Target, an Activator of Hsp90 ATPase homologue 1/2-like C-terminal domain-containing protein from bacteria: MIKKEYHIFAPQTKVWDTLTNPKTIEAWGAVPAKMTDKKDFKFSLWGGSIHGTNLEVIPEKKLVREWYSDDDPETATKVTFTLTHKEGCTTLKLTHSGASSRNFDSIDKGWDDYYLGEIKKLLEKSN

Starting binder, a nanobody (VHH): QWQLVESGGGLVQAGGSLRLSCTASGFGVRIKFMAWYRQTAGNEREWVAFIYDERFAVYAKSVKGRFTISRDNAKNTVYLQMNSLKPEDTAVYYCATKLDTDDNDVEYHWGQGTPVTVSS

Predicted complex (target, then binder):
């Protein structure tokens, strides 16, 4: 199981926006993107190289996704984001379960290099 | 004063190949990714391929397996190798990039385009 914890100096609403709003998603780099904050929406990131379905949506608090990668297209995985906020800092926690051992290291590094790190960079450079 | 300059378009027979290139110059900031789009008359531009670094690229379904995007960061140049061309690949091909801008701005910078015609 992959686990990440990022501390982002931004409002919780802005961090939520980077996970759910396709304009903001494309601003931090997961372009082309199709996304909403609605349960059961079939999303696509990086032109479909990552895709899946929104399974659970608790606005600004929790987002659970079924998650597929082109690297292992028949393996359904599960990604959970949770947000908490205190004194100007949003803590974004990620868990990613079901990734194959073959792809674990590349997925683990990819979260930092292409996803969470870019989100943090976007939100903190404008503040 | 930035520029994106495409080249390599032309007329080719179906089944043939072309290699497009796009060179970026005059940008004062890092180029986050480079992309190819294409446009047929009366239609919106559609994405063809994106490259985020030398090892990470994605392709539209209609071109997967036939087109390859590559990037030479030392030259700020992106290439599109187009193989097994079909008449439906006929379009004006545009190079695009995104620079660091305001948080809510998804503004792309576009080249002038290079026409590709694939005859049957």
């Amino acid at each position: 199981m992959i686990k990440k914890e990022y501390h982002i100096f931004a409002p919780q609403t802005k961090v939520w926006d980077t996970l759910t709003n396709p304009k903001t998603i494309e601003a931090w780099g997961a372009v082309p993107a199709k996304m909403t904050d609605k349960k059961d929406f079939k999303f696509s990131l990086w032109g479909g190289s990552i895709h899946g379905t929104n399974l659970e949506v608790i606005p600004e608090k929790k987002l659970v996704r079924e998650w597929y990668s082109d690297d292992d297209p028949e393996t359904a995985t599960k990604v959970t984001f949770t947000l908490t906020h205190k004194e100007g800092c949003t803590t974004l926690k990620l868990t990613h379960s079901g990734a194959s051992s073959r792809n674990f290291d590349s997925i683990d590094k990819g979260w930092d290099d292409y996803y969470l790190g870019e989100i943090k960079k976007l939100l903190e450079k404008s503040n | 004063q930035w520029q994106l300059v495409e080249s390599g378009g032309g007329l080719v027979q179906a089944g043939g190949s072309l290699r497009l290139s796009c060179t970026a110059s005059g940008f004062g900031v890092r180029i986050k990714f480079m992309a190819w789009y294409r446009q047929t008359a009366g239609n919106e531009r559609e994405w063809v391929a994106f490259i985020y670094d030398e090892r990470f690229a994605v392709y539209a379904k209609s071109v997967k397996g036939r087109f390859t995007i590559s990037r030479d960061n030392a030259k700020n140049t992106v290439y599109l190798q187009m193989n097994s061309l079909k008449p439906e690949d006929t379009a004006v091909y545009y190079c695009a990039t995104k620079l660091d801008t305001d948080d809510n701005d998804v503004e792309y910078h576009w080249g002038q385009g290079t026409p590709v015609t694939v005859s049957s």

The site combined target helices, which carried A27, W28, Y114, E118 and K125, with loops carrying V31, P32, W46 and G47. In the starting design, binder residues F33, W47, F50, Y52, F56 and V58 covered the largely nonpolar loop surface, while binder K32, D53 and D100 made polar contacts with the helices. Residues are numbered sequentially along each chain, without an antibody numbering scheme.

None of these binders was made or tested, and all structures and binding effects are predictions. Each mutant was built on, and compared with, the best design up to that point, called the working design. Replacements were carried forward only where stated.

## Mutant 1: K32→N

K32, in the binder's CDR1, formed a salt bridge with target E118 and a hydrogen bond to the backbone of target W28. Asparagine was predicted to impair binding severely. The model could not place the mutant with confidence. A short, neutral side chain cannot form that salt bridge, which may have helped anchor the loop.

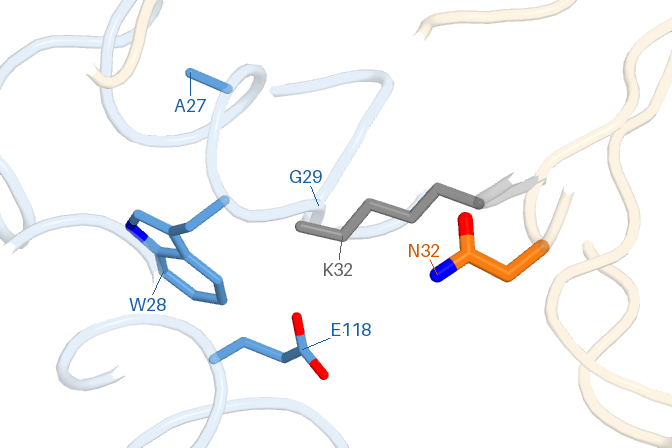
K32→N laid onto the earlier pose, with the old side chain in gray, the new one in orange and target A27, W28, G29 and E118 in blue. Throughout, dashed lines are the polar contacts of just the one model drawn; a bond that most other predictions lack is treated as absent in the text.

## Mutant 2: F56→N/K98→R/D103→W

F56 in CDR2 rested against target W46 and Y114. In CDR3, K98 lay against target A27, and D103 grazed target K125. Predicted binding was greatly reduced, and no reliable pose emerged. Losing the aromatic ring at position 56 was a plausible cause, but the three effects could not be separated.

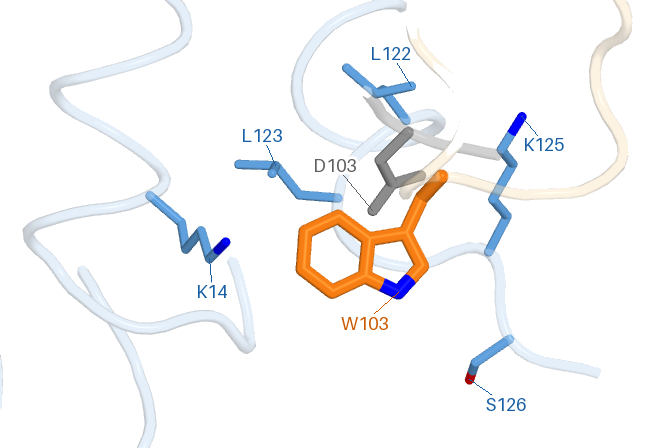
D103→W with target K14, L122, K125 and S126.

## Mutant 3: K98→R

Here the CDR3 lysine beside target A27 was replaced alone. The mutant was more likely to bind, by the model, and became the working design. R98 touched the same alanine and kept the positive charge, so the contacts did not explain the gain. The result did suggest that the trouble in mutant 2 involved its other replacements.

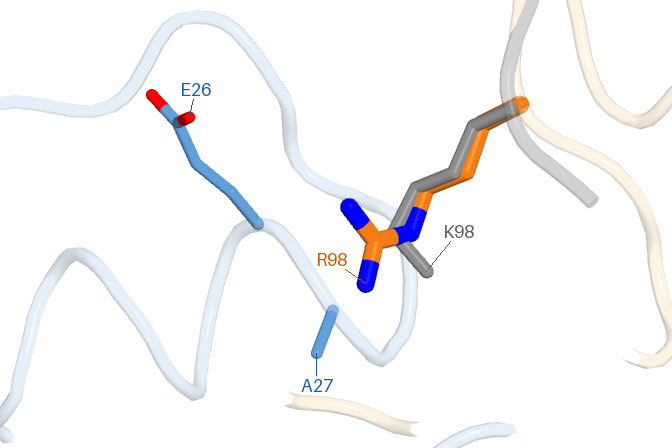
K98→R beside target E26 and A27.

## Mutant 4: K32→N/V58→L/D100→E

In the working design, K32 hydrogen-bonded to the backbone of target A27, V58 in CDR2 met target W46, and D100 in CDR3 lightly touched target K125. Predicted binding was sharply reduced, with no dependable model of the complex. K32→N had already been damaging alone and could account for this, leaving the two conservative replacements unjudged.

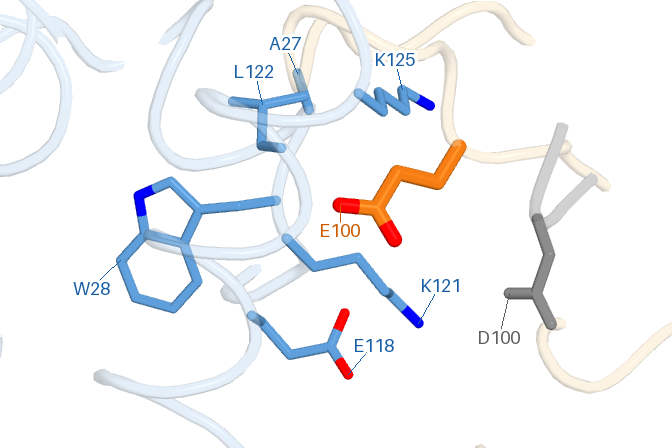
D100→E laid onto the earlier pose, near target E118, K121, L122 and K125.

## Mutant 5: M34→A/D103→G/Y108→L

Neither M34 in CDR1 nor D103 in CDR3 had a steady target contact, and Y108 in CDR3 only brushed target E26 and V31. Predicted binding was greatly improved, and all three replacements were kept.

A34 still made no steady contact, G103 grazed target K125, and L108 had the same faint contacts as the tyrosine. The binder as a whole shifted, however. Its F33 gained packing against target W28 and G29, while its F50 left target P32. Binder K32 and Y52 lost their hydrogen bonds to the target backbone, and K32 came near the like charge of target K121. Smaller side chains may have let the loops settle differently, though no single replacement could be credited.

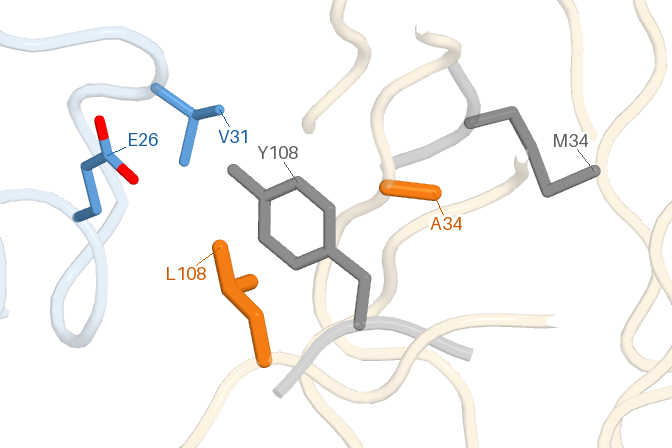
Y108→L and M34→A with target E26 and V31.

## Mutant 6: Y52→V/D53→R/D100→W

In CDR2, Y52 lay against target Y114 and E118, and D53 both touched and hydrogen-bonded to that tyrosine. Binder D100 formed a salt bridge with target K125. By the model, this mutant was far less likely to bind, and its position on the target was uncertain. Removing an aromatic ring and two well-paired carboxylates probably stripped too much from the helical side of the interface.

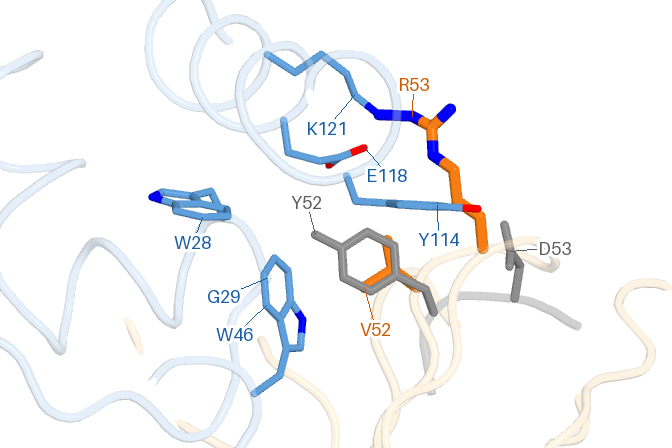
Y52→V and D53→R near target W46, Y114, E118 and K121.

## Mutant 7: R55→L/N104→D

R55 in CDR2 made a salt bridge with target D113 and a hydrogen bond to target Y114, but also sat near the positive charge of target K109. N104 in CDR3 skimmed target K125 and S126. The pair was predicted to improve binding and entered the working design.

L55 barely reached target Y114, while D104 settled against target S126. Binder R98 gained packing with target A27, binder V106 moved from target L122 to K23, and binder D100 exchanged its salt bridge with target K125 for a backbone hydrogen bond. Relief of charge repulsion, a better-seated CDR3, or both may have outweighed the arginine's lost bonds.

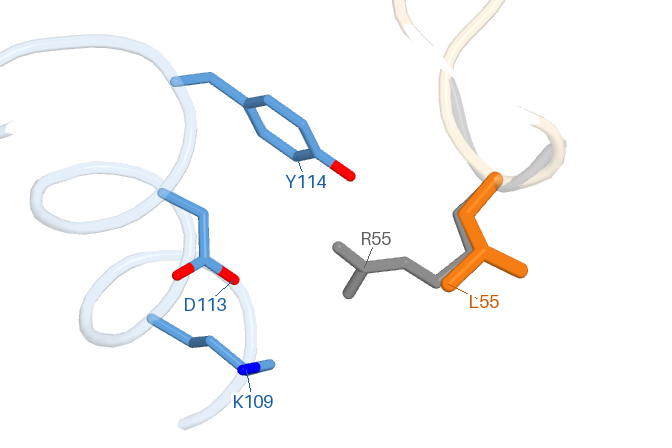
R55→L with target K109, D113 and Y114.

## Mutant 8: F33→N/Y52→G/V106→F

F33 in CDR1 lay across target A27, W28, G29 and V31. Binder Y52 contacted target Y114 and hydrogen-bonded to target E118, and V106 in CDR3 fitted against target K23, T24 and A27. The combination greatly reduced predicted binding. No trustworthy pose was found, plausibly because two central aromatic rings were gone, although the bulk added at position 106 could also have mattered.

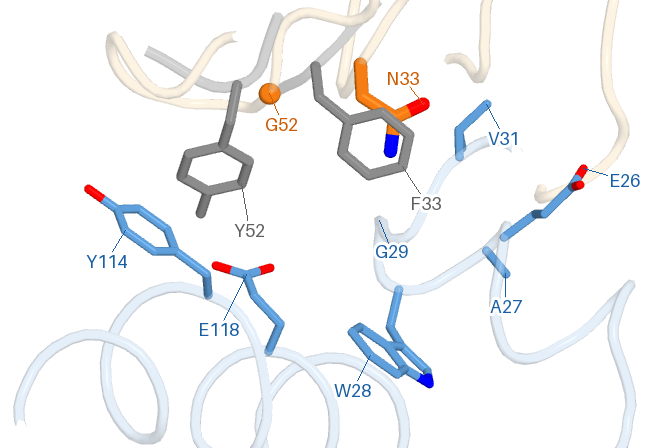
F33→N and Y52→G with target A27, W28, G29, V31, Y114 and E118.

## Mutant 9: D53→Q

Binder D53 sat against target Y114 and shared a hydrogen bond with it. Glutamine left the binder less likely to bind, by the model. Q53 hardly touched the tyrosine, binder F33 lost target W28, and framework residue Y37 lost target V31. The short carboxylate seemed better placed to accept a bond from the tyrosine hydroxyl than the longer, neutral amide.

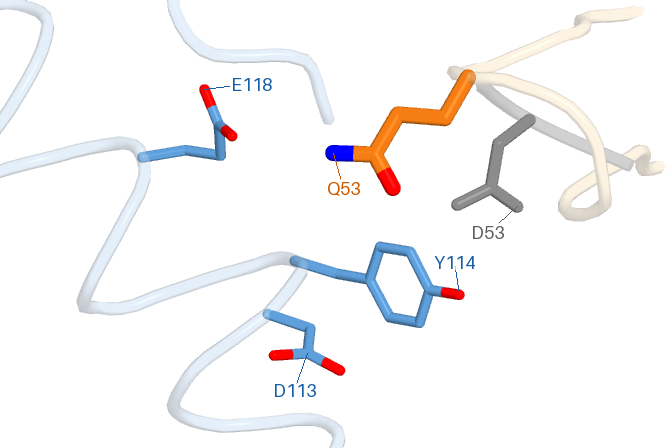
D53→Q beside target D113, Y114 and E118.

## Mutant 10: K32→D/D53→T

Binder K32 paired with target E118 while lying near the like-charged target K125, and binder D53 held target Y114. These replacements were predicted to impair binding heavily.

D32 paired with target K121 instead, and T53 kept only a glancing contact with target Y114. Binder R98 left target A27 for E118, binder D100 formed a salt bridge with target K125, and binder F33 lost target A27 and V31. The new charge pairs apparently did not make up for the lost packing and hydrogen bond.

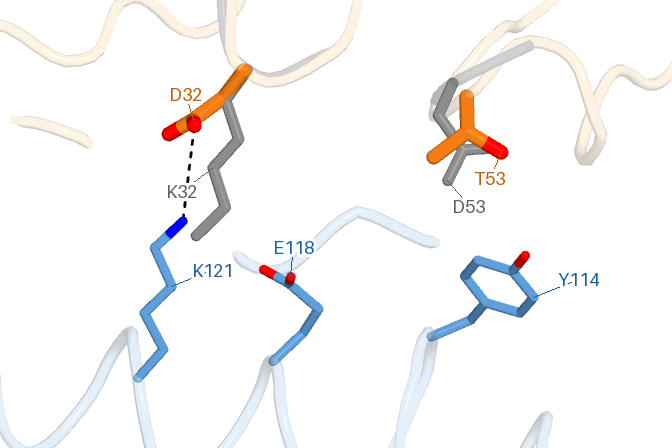
K32→D and D53→T with target Y114, E118 and K121.

## Mutant 11: R98→V

By this stage, binder R98 both lay against target A27 and hydrogen-bonded to its backbone. With valine, predicted binding was much reduced. V98 still touched the alanine, but its side chain could donate no hydrogen bond. Nearby, binder D100 returned to its salt bridge with target K125, and binder V106 moved from target K23 back to L122. Arginine's reach and polar tip probably helped hold CDR3 in place.

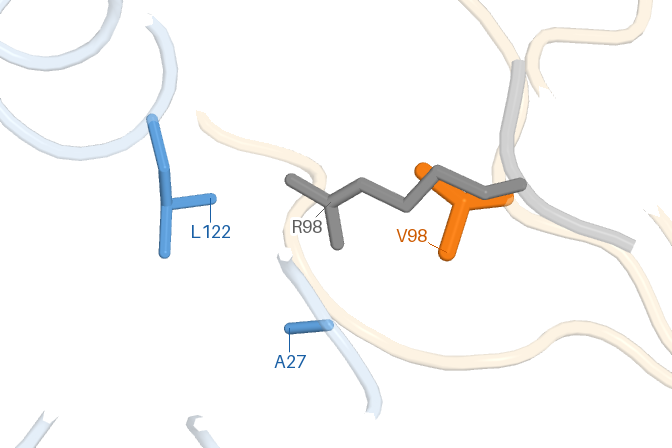
R98→V near target A27 and L122.

## Mutant 12: L55→V/R98→S/D100→A

Binder L55 grazed target Y114, R98 held target A27, and D100 made a backbone hydrogen bond with target K125. The model rated this mutant far less likely to bind. V55 remained a marginal contact, neither S98 nor A100 touched the target steadily, and binder Y37 lost target V31. Given mutant 11, losing the arginine was a likely contributor, though it was not isolated here.

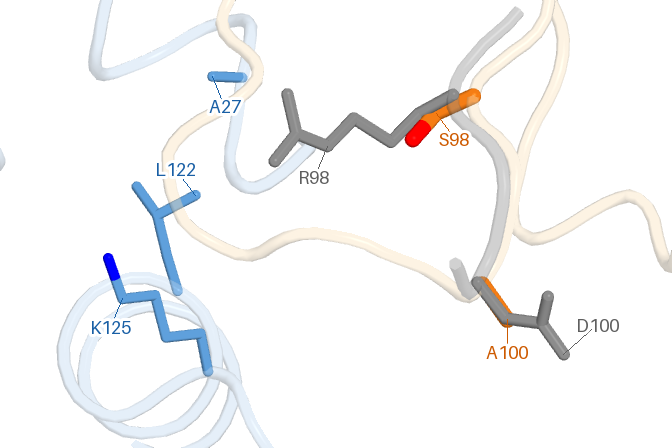
R98→S and D100→A with target A27, L122 and K125.

## Mutant 13: F56→A/L108→W

Binder F56 contacted target W46 and Y114, whereas L108 only skimmed target E26 and V31. A large reduction in predicted binding followed.

A56 had no steady contact. W108 gained a hydrogen bond to the backbone of target E26 and packing with target V31, but the pose shifted and binder F33 lost target A27, W28 and V31. Either the gap at position 56 or the large ring at 108 could have displaced the binder.

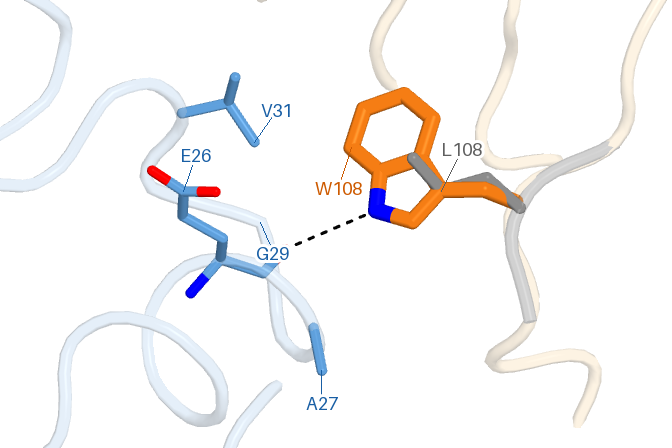
L108→W with target E26, A27, G29 and V31, the old binder laid onto the new pose.

## Mutant 14: F56→V/G103→T

The ring of binder F56 spanned target W46 and Y114, and G103 lay at the fringe of target L122 and S126. Predicted binding was reduced. V56 reached the tyrosine but not the tryptophan, and T103 stayed peripheral. Binder Y37 lost target V31, and binder D104 lost its packing with target S126. Valine was probably too small to bridge both target rings, although threonine may also have constrained CDR3.

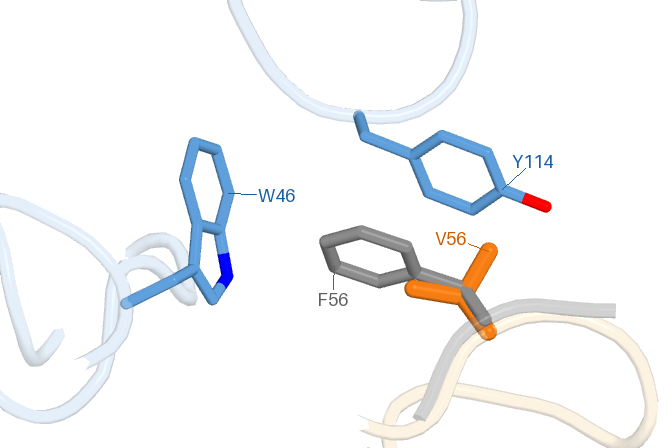
F56→V beside target W46 and Y114.

## Mutant 15: F33→N/G103→D/V106→F

Binder F33 covered target A27, W28, G29 and V31, G103 brushed target L122 and S126, and V106 met target K23, T24 and A27. Together the replacements were predicted to impair binding strongly.

In a shifted pose, N33 only grazed target G29, D103 barely reached target K125, and F106 lay against target L122. Binder Y37, F50 and D100 also lost contacts. A small amide was probably a poor substitute for the broad nonpolar face of F33, but the other replacements may have shared the blame.

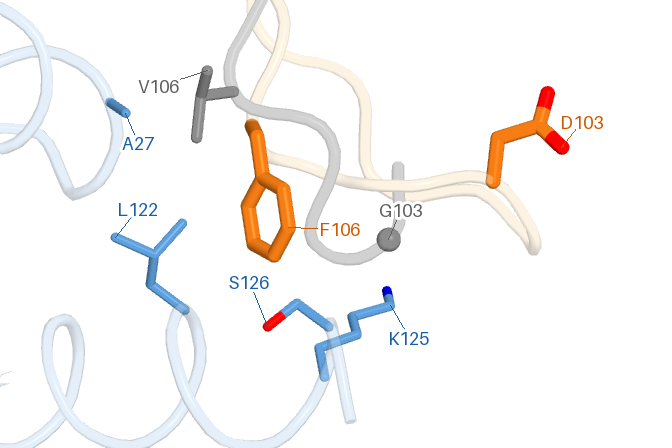
V106→F and G103→D with target A27, L122, K125 and S126, the old binder laid onto the new pose.

## Mutant 16: K32→D

This replacement reversed the charge of the CDR1 lysine that paired with target E118. The mutant was much less likely to bind, by the model. As in mutant 10, D32 turned to target K121, binder R98 left target A27 for E118, and binder F33 lost target A27 and V31. The reversal alone was thus enough to cause that rearrangement. Since neutral asparagine had also fared badly, the position appeared to need a long, positive side chain.

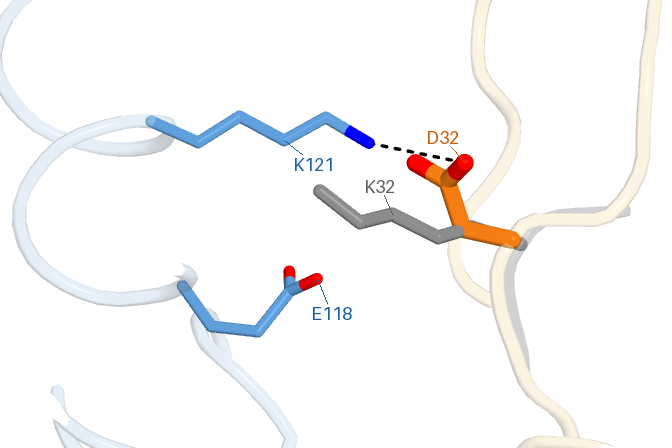
K32→D with target E118 and K121.

## Mutant 17: F33→N/Y52→G

Binder F33 lay over the target surface from A27 to V31, and binder Y52 engaged target Y114 and E118. Predicted binding was severely reduced, and the model settled on no reliable pose. The loss seen in mutant 8 therefore did not require V106→F. The two rings probably supplied essential packing, though their separate shares remained unknown.

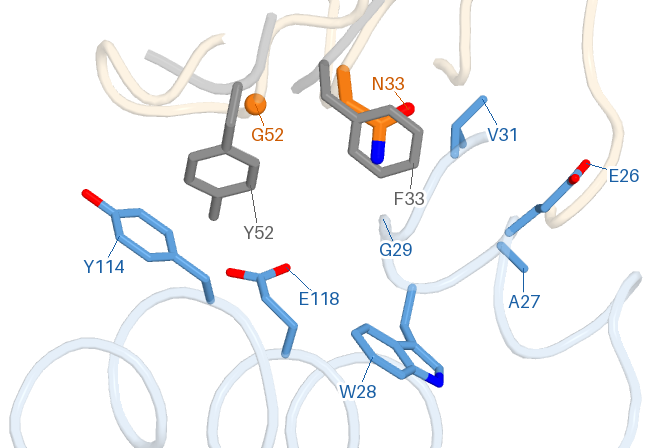
F33→N and Y52→G near target A27, W28, G29, V31, Y114 and E118.

## Mutant 18: F56→I/E107→K

Binder F56 touched target W46 and Y114, and E107 in CDR3 lay along target K23 and formed a salt bridge with it. The pair was predicted to impair binding greatly.

I56 kept only the tyrosine contact, and K107 had no steady partner. Binder Y37 and F50 lost target V31 and G29, respectively, although binder D104 gained a salt bridge with target K14. Reduced aromatic packing and a positive charge introduced near target K23 were both plausible causes.

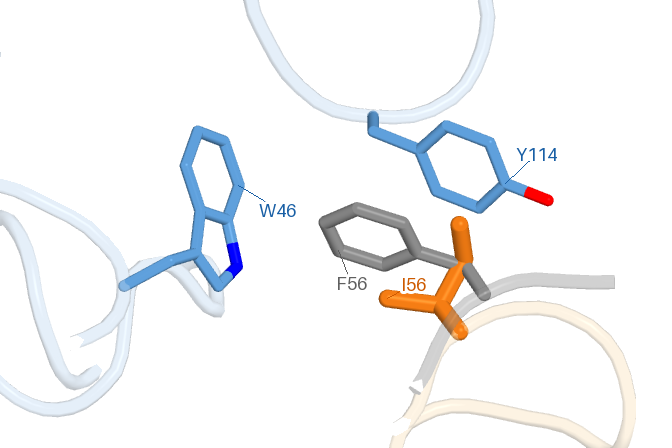
F56→I beside target W46 and Y114.

## The final design and what the target wants

The best design overall was mutant 7, which carried M34→A/R55→L/K98→R/D103→G/N104→D/Y108→L relative to the start. Its predicted binding was greatly improved over the starting design, and its interface was modelled with confidence.

Final sequence: QWQLVESGGGLVQAGGSLRLSCTASGFGVRIKFAAWYRQTAGNEREWVAFIYDELFAVYAKSVKGRFTISRDNAKNTVYLQMNSLKPEDTAVYYCATRLDTDGDDVELHWGQGTPVTVSS

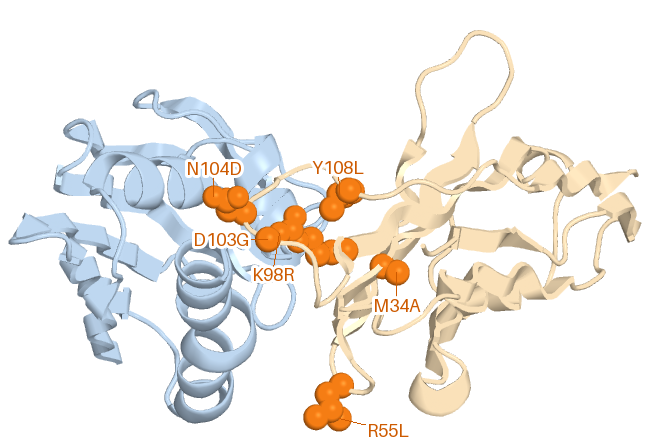
The whole final complex, with the target in pale blue, the binder in pale orange and side chains that differ from the start as orange spheres.

The predictions favored an aromatic core on the binder, with F33 over target A27, W28, G29 and V31, Y52 against target Y114 and E118, and F56 bridging target W46 and Y114. Every mutant lacking one of these rings fared worse, although none of the three was replaced alone. Binder Y37, W47, F50 and V58 completed the cover of the target loops, but were varied little or not at all.

Single replacements gave the clearest evidence for three polar binder positions. The model preferred lysine at 32 facing target E118, aspartate at 53 bonded to target Y114, and arginine at 98 reaching the backbone of target A27. With less certainty, it favored a compact valine at binder position 106 and an acidic residue at 107, both beside target K23. Smaller side chains at binder positions 34, 103 and 108 were favored as a group, as were L55 and D104 as a pair.

The predictions argued against removing or reversing the charge at binder position 32, shortening 98, neutralizing 53, or trading the core rings for small or aliphatic side chains. Large aromatics added to CDR3 appeared only in mutants with much poorer predicted binding, always alongside other replacements. New salt bridges and hydrogen bonds did not rescue any mutant in which binder F33 lost its packing around target A27 and V31.